The target is the DUF465 domain-containing protein from Marinicella, or possibly one domain of it.

Target sequence: MRLSQSEIVQKIAELENEHHELNEVIEVLINLDNIDELKIKRMKKQKLLIKDMLICFENMLIPDIDA

Starting antibody Fv, numbered sequentially along each chain: VH: DVQLQESGPGLVKPSQSLSLTCTVTGYSITSLASWNWIRQFPGNELEWMGYIDFDGDTSYNPSLKSRISITRDTSKNQFFLQLNPVTTEDTATYYCARLKLSKNILDYWGQGTLVTVSA VL: DIKMTQSPSLMSASPGEKVTMTCSASSSVNYVYWYQQKPRSSPKPWIYLTSNLASGVPARFSGSGSGTSYSLTISSMEAEDAATYYCQQYKGGRLTFGAGTKLEIK

Backbone model:
């Protein structure tokens, strides 16, 4: 079953918020001199996955899709 | 809204084990946060006891390291404190609290539960 | 572990007075955090990352400092500010609280 245009918009907003939160956490952790390099690396990888998912959902907003 | 609630026995005998549960609602304990136990002694001094984080990793106050264990059950969205053995010096109000990693502050605290250690 | 020393342990201020309390670390820390606690209540987040106000904290509060020396300032005391204030550091995966400053209204 295909996602509606409103569901796609909601998913994009959720992913943007998650990406923003990951950025803030990473910046705080780096500045605390309490570096767990493996956790930071995993968080940076998750950020990249979210960017890939955003590209995918944003492409689903192409106007050729019948409502 | 995020809520934390401590539960467990209010009276424990010396040399036995103290076990407390923190039940978290409105936020998953596997999301980006750490989950802390703090106690407040008569006389109001605060002592951080330890945490379990979103990955399940723990950090403990060195003064408690031989006596403390913090664990979690992600299916129930709960985390736990065990302190063994206890003495009367462990009498305190025990709080559970969330550390929001993006601000690195303890932003939500439970109401606290008084635990008295007495013969 | 890093010891946090708060000064003074007890102070009073009249409405409208400027209030400053201090928090000293036994060795350098990157940031200090502040909590407000009133009787029979849990501590509340007040200031994070040294100088940022937590949600709902009035603008008359400020935090500053670096290294081993940090302070919380109230530009103009109000009766509702009477409380105990705790500072806290986070370094090496461990948290340490100061003993608190009890602030009373005259």
């Amino acid at each position: 079953m295909r996602l509606s245009q409103s569901e796609i918009v909601q998913k994009i907003a959720e992913l943007e918020n998650e990406h923003h939160e990951l950025n803030e956490v990473i910046e705080v952790l780096i500045n605390l001199d309490n570096i767990d390099e493996l956790k930071i690396k995993r968080m940076k990888k998750q950020k990249l996955l979210i960017k890939d998912m955003l590209i995918c959902f944003e492409n689903m907003l192409i106007p050729d899709i019948d409502a | 809204d995020v809520q934390l609630q401590e539960s467990g026995p209010g009276l424990v005998k010396p040399s036995q084990s103290l076990s407390l549960t923190c039940t978290v609602t409105g936020y998953s304990i596997t999301s980006l946060a750490s989950w802390n136990w703090i106690r407040q002694f008569p006389g109001n001094e605060l002592e951080w006891m330890g945490y379990i984080d979103f990955d399940g990793d723990t950090s403990y106050n060195p003064s408690l390291k031989s006596r403390i264990s913090i664990t979690r059950d992600t299916s129930k969205n709960q985390f736990f404190l065990q302190l063994n053995p206890v003495t009367t010096e462990d009498t305190a109000t025990y709080y559970c609290a969330r550390l929001k990693l993006s601000k690195n502050i303890l932003d939500y605290w439970g109401q606290g539960t008084l635990v008295t250690v007495s013969a | 572990d890093i010891k946090m020393t708060q000064s003074p342990s007890l102070m009073s201020a009249s409405p409208g007075e400027k209030v400053t309390m201090t928090c000293s670390a036994s060795s350098s820390v990157n940031y200090v955090y502040w909590y407000q606690q009133k009787p029979r209540s849990s501590p509340k987040p007040w200031i994070y990352l040294t100088s940022n106000l937590a949600s709902g904290v009035p603008a008359r509060f400020s935090g500053s400092g670096s290294g081993t020396s940090y302070s919380l300032t109230i530009s103009s005391m109000e009766a509702e500010d009477a409380a105990t204030y705790y500072c806290q550091q986070y370094k090496g995966g461990r948290l340490t609280f100061g003993a608190g400053t009890k602030l009373e209204i005259k």

All structures and outcomes here are computed, so every statement about binding reflects a prediction of the interface and not a measurement.

## Candidate 1

Heavy-chain p.Asp55Glu is combined with light-chain p.Asn30Lys and p.Gly93Asn. Asp55, in CDR-H2, forms salt bridges with target Lys39 and Arg42. Asn30, in CDR-L1, hydrogen-bonds to target Asp33 and the backbone of Asn31, while Gly93, in CDR-L3, only grazes target Asn34.

By the model, this candidate is far more likely to bind than the starting design, and it becomes the running best. Glu55 preserves the salt bridges. Lys30 keeps the backbone bond and rests against target Asn31 but loses the bond to Asp33, and Asn93 remains peripheral. These modest changes do not explain so large a gain, and no single mutation can be credited.

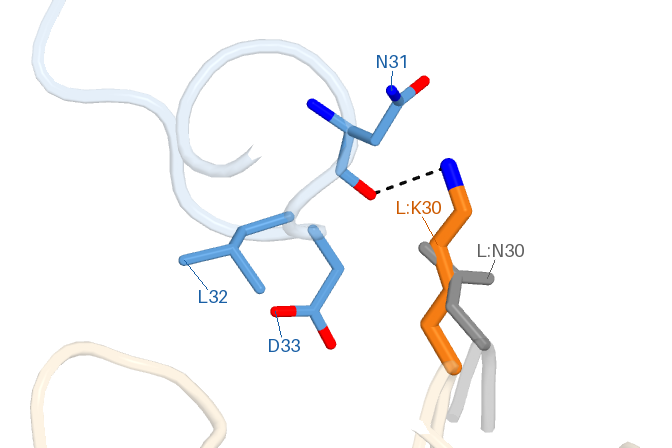
Light-chain p.Asn30Lys, with the old side chain in gray, the new one in orange and target Asn31, Leu32 and Asp33 in blue. In every panel, a dashed line is a polar contact in that particular model; the text counts only contacts that most of the models share.

## Candidate 2

Heavy-chain p.Leu101Pro replaces a CDR-H3 residue that lies against target Val25. Light-chain p.Tyr33Phe removes the hydroxyl from a CDR-L1 residue at the fringe of target Leu32.

The pair is far less likely to bind than the running best, by the model, and is dropped. No reliable placement on the target emerges. Proline restricts the backbone and may distort CDR-H3, although the lost hydroxyl could also matter.

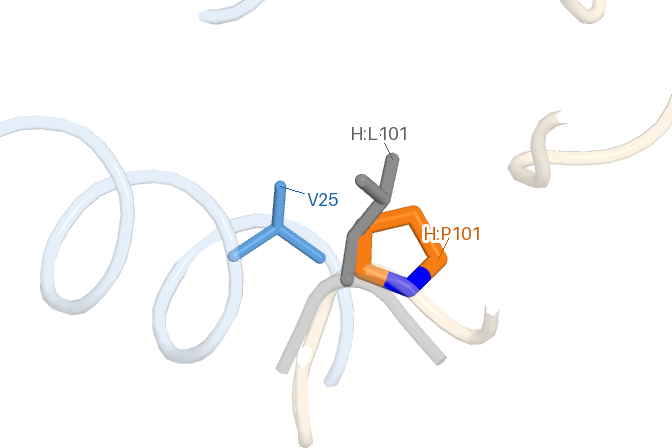
Heavy-chain p.Leu101Pro beside target Val25.

## Candidate 3

Both mutations are in the heavy chain: p.Asp57Phe removes a CDR-H2 salt bridge with target Lys39, and p.Leu101Met alters the side chain covering target Val25.

The model finds the candidate about as likely to bind as the running best, which is retained. Phe57 lies against target Arg42, and Met101 reaches Met43 as well as Val25. Heavy-chain Glu55 loses its bridge to target Lys39, while the light chain adds contacts with the target loop at Asp33, Asn34 and Asp36. New packing may offset the lost charge pairing.

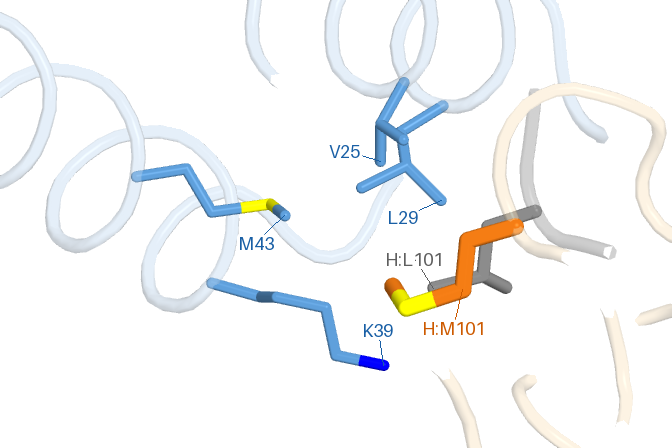
Heavy-chain p.Leu101Met with target Val25, Leu29, Lys39 and Met43.

## Candidate 4

Heavy-chain p.Asp53Trp puts a large aromatic residue in CDR-H2, where aspartate forms a salt bridge with target Lys39.

Binding is more likely, by the model, and this candidate becomes the running best. Trp53 sits against target Leu29, Lys39 and Met43. Among its heavy-chain neighbors, Glu55 loses its bridge to Lys39 but leans on Arg42, and Asp57 gains a bridge to Arg42. Light-chain Gly92 also gains a main-chain hydrogen bond with target Asp33. Burying the indole against hydrophobic residues and the aliphatic part of the lysine probably outweighs the lost charge, since other acids remain nearby.

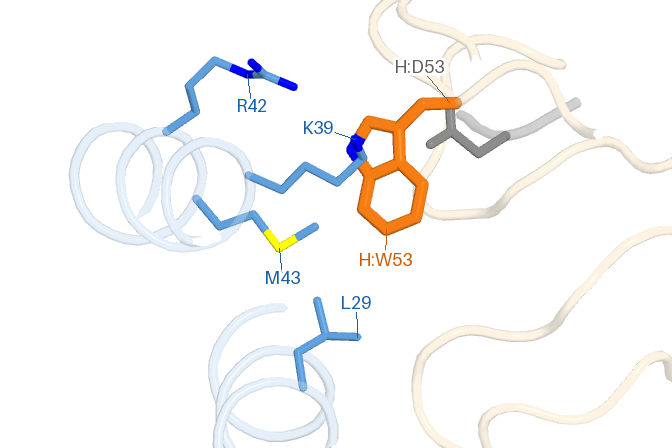
Heavy-chain p.Asp53Trp among target Leu29, Lys39, Arg42 and Met43.

## Candidate 5

Light-chain p.Tyr31Glu exchanges a CDR-L1 ring that rests on target Leu32 for an acidic side chain.

The predicted likelihood of binding is essentially unchanged, so the mutation is not kept. Glu31 makes no persistent contact, and light-chain Lys30 shifts its packing from target Asn31 to Asp33. The ring appears dispensable in this setting.

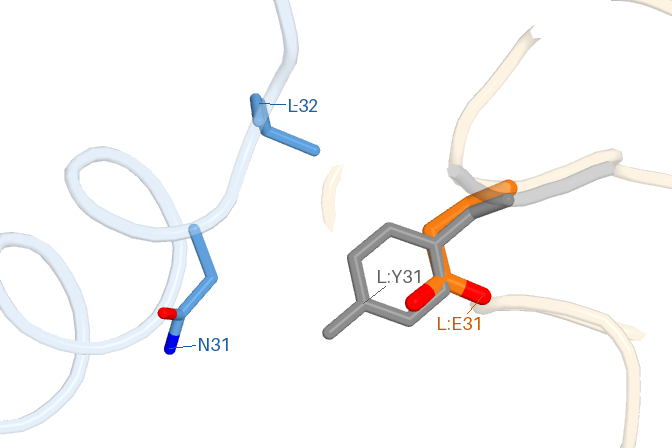
Light-chain p.Tyr31Glu near target Asn31 and Leu32.

## Candidate 6

Heavy-chain p.Ser102Gly removes a small CDR-H3 side chain that only brushes target Glu24, Val25 and Val28.

By the model, the candidate is far less likely to bind, and the running best stands. The complex has no dependable predicted arrangement. Such light contacts do not account for the loss; glycine may instead change the shapes that CDR-H3 adopts in this background.

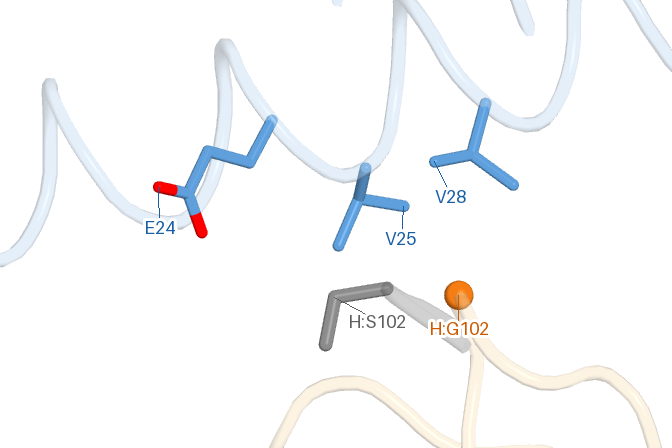
Heavy-chain p.Ser102Gly with target Glu24, Val25 and Val28.

## Candidate 7

Heavy-chain p.Tyr27His alters a CDR-H1 residue in marginal contact with target Glu21.

This candidate is neither more nor less likely to bind, by the model, and is set aside. His27 has no lasting contact with the target, consistent with a position that contributes little.

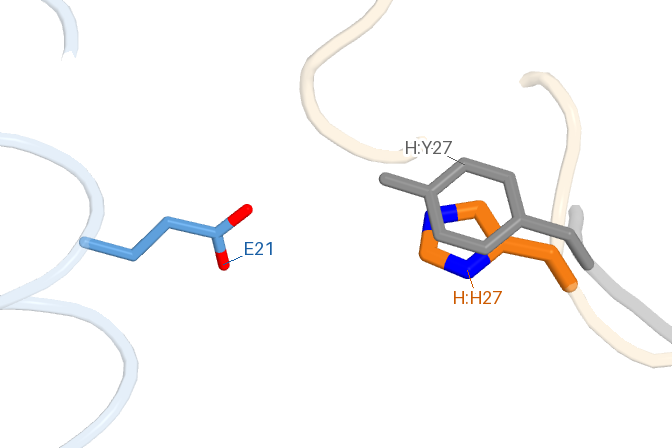
Heavy-chain p.Tyr27His near target Glu21.

## Candidate 8

Heavy-chain p.Ser102Gly and light-chain p.Tyr31Glu now appear together. In the running best, Ser102 skims target Glu24, Val25 and Val28, and Tyr31 lies on target Leu32.

The model rates the combination more likely to bind, making it the running best. Gly102 stays lightly in touch with target Val25 and Val28. Glu31 now rests on target Leu32 and hydrogen-bonds to Asn34, despite the like charge of nearby Asp33. Heavy-chain Lys100 gains a salt bridge with target Glu21, heavy-chain Trp53 moves from Leu29 to Ile35, and light-chain Lys30 reaches Leu32.

Neither mutation helps alone on the same background, so the benefit belongs to the pair. Removing both side chains may let the Fv settle into a slightly different position.

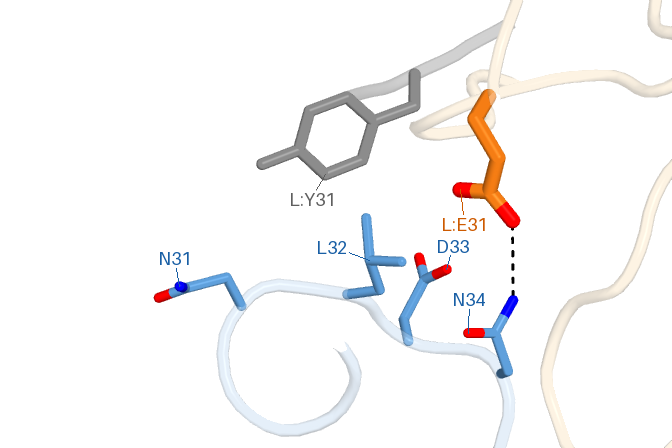
Light-chain p.Tyr31Glu with target Asn31, Leu32, Asp33 and Asn34.

## Candidate 9

Heavy-chain p.Leu32Ile and p.Phe54Ser accompany light-chain p.Tyr33Arg. Leu32, in CDR-H1, sits against target Glu21 and Leu22, and Phe54, in CDR-H2, covers target Met43. Tyr33 scarcely reaches target Asn34.

Binding becomes far less likely, by the model, and none of the mutations is kept. The prediction settles on no clear complex. Losing the aromatic cover of Met43 is a plausible cause, but the altered branching of isoleucine or the new positive charge could contribute.

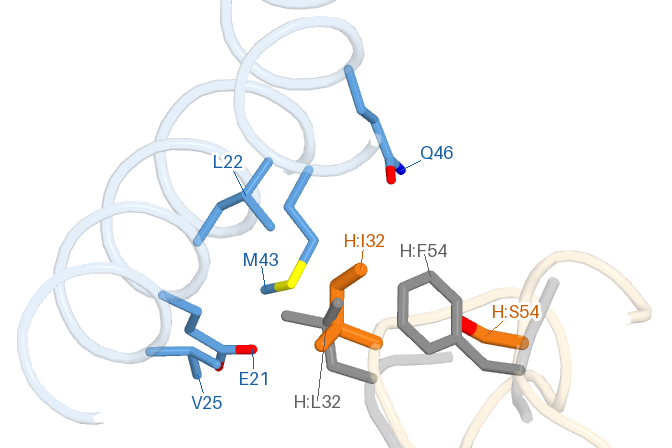
Heavy-chain p.Leu32Ile and p.Phe54Ser with target Glu21, Leu22, Val25, Met43 and Gln46.

## Candidate 10

Light-chain p.Lys91Ile and p.Gly92Phe make CDR-L3 more hydrophobic. Lys91 lies along target Asp33 and forms a salt bridge with it, and Gly92 makes main-chain hydrogen bonds with target Asp33 and Asn34.

Relative to the running best, the candidate is less likely to bind, by the model, and is discarded. Both new side chains contact Asp33 and the main-chain bonds survive, but the salt bridge passes to light-chain Lys30. Light-chain Glu31 loses its bond to target Asn34, and light-chain Tyr90 leaves Ile35. Nonpolar groups are probably poor partners for this acidic part of the loop.

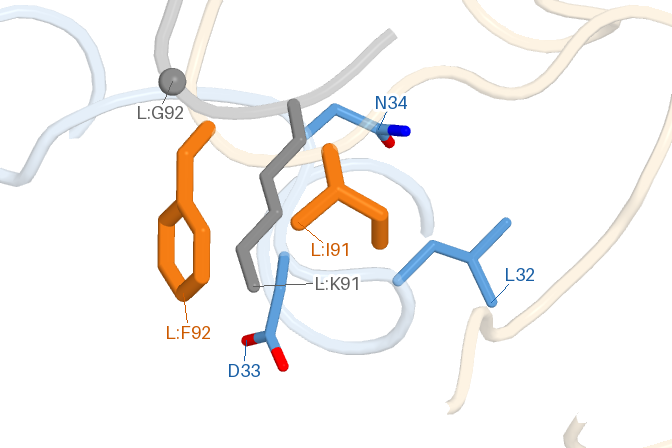
Light-chain p.Gly92Phe and p.Lys91Ile with target Leu32, Asp33 and Asn34.

## Candidate 11

Light-chain p.Tyr90Thr shortens a CDR-L3 residue that lies against target Asn34 and Ile35 and hydrogen-bonds to Asn34 through its own backbone.

This single mutation leaves the design far less likely to bind, by the model, and is not adopted. Thr90 still touches and hydrogen-bonds to target Asn34 but no longer reaches Ile35. Along CDR-L3, Lys91 loses its bridge to target Asp33, Gly92 its main-chain bond with Asn34, and Asn93 its bond to Asp36. The ring seems to hold the antibody and target loops in register.

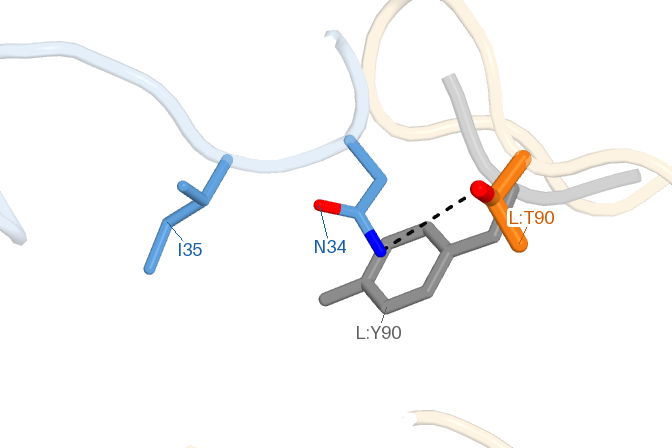
Light-chain p.Tyr90Thr beside target Asn34 and Ile35.

## Candidate 12

The light chain receives p.Lys30Tyr and p.Tyr90Arg. Lys30 bonds to the backbone of target Asn31 and lies across Leu32 and Asp33, while Tyr90 engages target Asn34 and Ile35.

The model makes this candidate far less likely to bind, leaving the running best in place. No trustworthy binding geometry results. Arginine may be long enough yet still lack the flat, nonpolar face that suits Ile35, though its effect cannot be separated from the loss of Lys30.

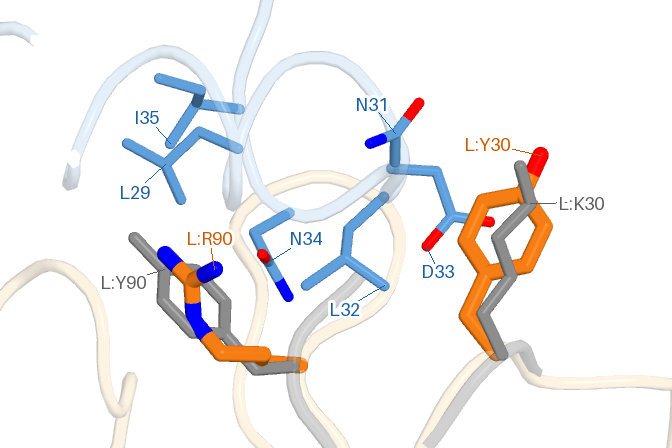
Light-chain p.Lys30Tyr and p.Tyr90Arg, overlaid on the earlier design's pose, with target Leu29, Asn31, Leu32, Asp33, Asn34 and Ile35.

## Candidate 13

The heavy chain carries p.Phe54Ser, p.Lys100Ile and p.Gly102Phe. Phe54 covers target Met43, Lys100 pairs with target Glu21, and Gly102 passes close to target Val25 and Val28.

By the model, binding is far less likely, and all three mutations are dropped. The position of the Fv is left uncertain. Lost packing, a lost salt bridge and crowding against the target helix are all possible causes. Candidate 9 shares p.Phe54Ser, which makes that mutation suspect without isolating it.

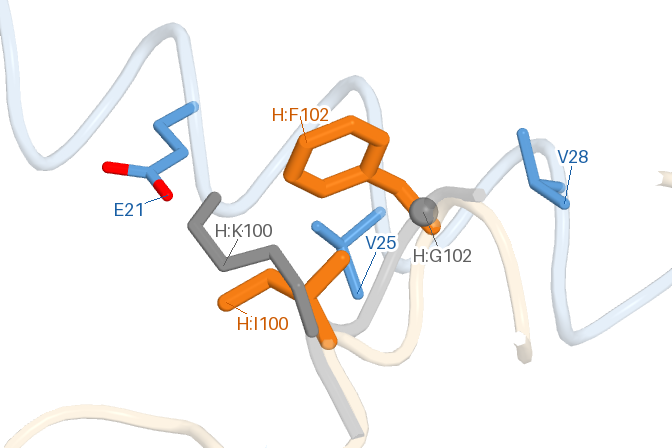
Heavy-chain p.Gly102Phe and p.Lys100Ile, overlaid on the earlier design's pose, with target Glu21, Val25 and Val28.

## Candidate 14

Heavy-chain p.Trp53Asp restores the starting residue, alongside light-chain p.Lys30Gln and p.Leu49Phe. Trp53 rests on target Ile35 and Lys39, and Lys30 spans target Asn31 to Asp33. Leu49, in CDR-L2, just reaches target Leu32.

The candidate proves far less likely to bind than the running best, by the model, and is not carried forward. Asp53 and heavy-chain Glu55 regain bridges to target Lys39, Gln30 bonds to the target backbone at Asn31 and Asp33, and Phe49 meets Val28 and Leu32. However, Glu55 no longer packs against target Arg42, nor light-chain Glu31 against Leu32. Given candidate 4, losing tryptophan probably explains part of the decline.

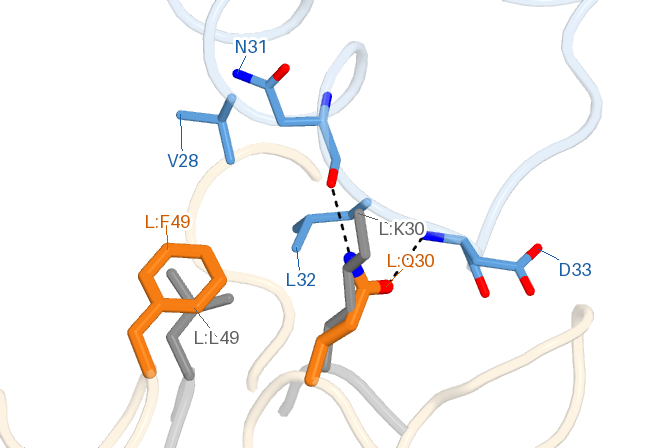
Light-chain p.Lys30Gln and p.Leu49Phe with target Val28, Asn31, Leu32 and Asp33.

## Candidate 15

Light-chain p.Glu31Ser is paired with light-chain p.Tyr90Asp. Glu31 touches target Leu32 and bonds to Asn34 close to Asp33, and Tyr90 lies against target Asn34 and Ile35.

Modelled binding is far less likely, so the running best is unchanged. Ser31 hardly reaches the target, and Asp90 hydrogen-bonds to Asn34 without the ring's packing. Light-chain Lys30 and Lys91 both withdraw from target Asp33. As with threonine, a short polar residue at position 90 appears unable to support the loop, though Ser31 may share responsibility.

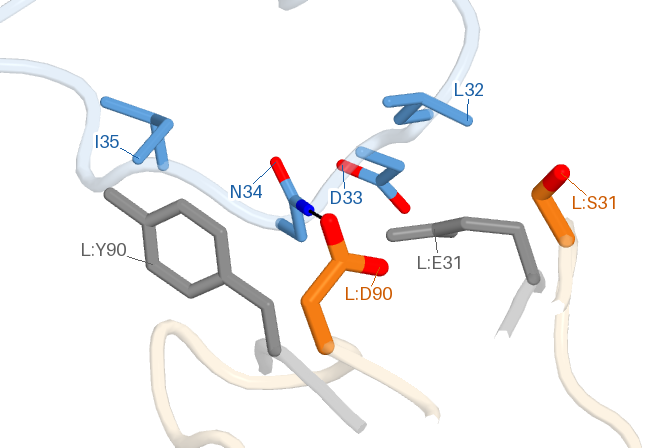
Light-chain p.Tyr90Asp and p.Glu31Ser with target Leu32, Asp33, Asn34 and Ile35.

## Final design

The overall best is candidate 8, which is far more likely to bind than the starting design, by the model, and has a confidently predicted interface. It carries heavy-chain p.Asp53Trp, p.Asp55Glu and p.Ser102Gly, and light-chain p.Asn30Lys, p.Tyr31Glu and p.Gly93Asn.

Final sequence: VH: DVQLQESGPGLVKPSQSLSLTCTVTGYSITSLASWNWIRQFPGNELEWMGYIWFEGDTSYNPSLKSRISITRDTSKNQFFLQLNPVTTEDTATYYCARLKLGKNILDYWGQGTLVTVSA VL: DIKMTQSPSLMSASPGEKVTMTCSASSSVKEVYWYQQKPRSSPKPWIYLTSNLASGVPARFSGSGSGTSYSLTISSMEAEDAATYYCQQYKGNRLTFGAGTKLEIK

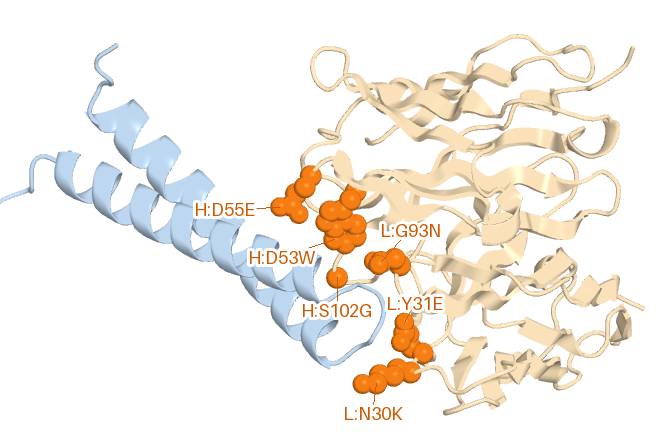
The final complex, with the target in pale blue, the Fv in pale orange and side chains that differ from the start as orange spheres.

## What the target wants from a binder

On the target's helices, the predictions favor hydrophobic packing bordered by complementary charges. The clearest preference is for tryptophan over aspartate at heavy-chain position 53, against target Ile35 and Lys39. Heavy-chain Leu32, Phe54 and Leu101 cover target Leu22, Met43 and Val25, respectively. Heavy-chain Glu55 and Asp57 meet the basic patch of Lys39 and Arg42, although Asp57 appears replaceable, and heavy-chain Lys100 pairs with target Glu21.

At the target loop from Leu32 to Asp36, the predictions favor light-chain Tyr90 against Asn34 and Ile35, light-chain lysines at 30 and 91 near Asp33, and main-chain hydrogen bonds from light-chain Gly92 and Asn93. Heavy-chain Gly102 and light-chain Glu31 are favored only together.

The predictions argue against shrinking light-chain Tyr90 or placing hydrophobic residues at both light-chain positions 91 and 92. Serine at heavy-chain 54, proline at 101 and phenylalanine at 102 also warrant caution, although each appears only alongside other mutations.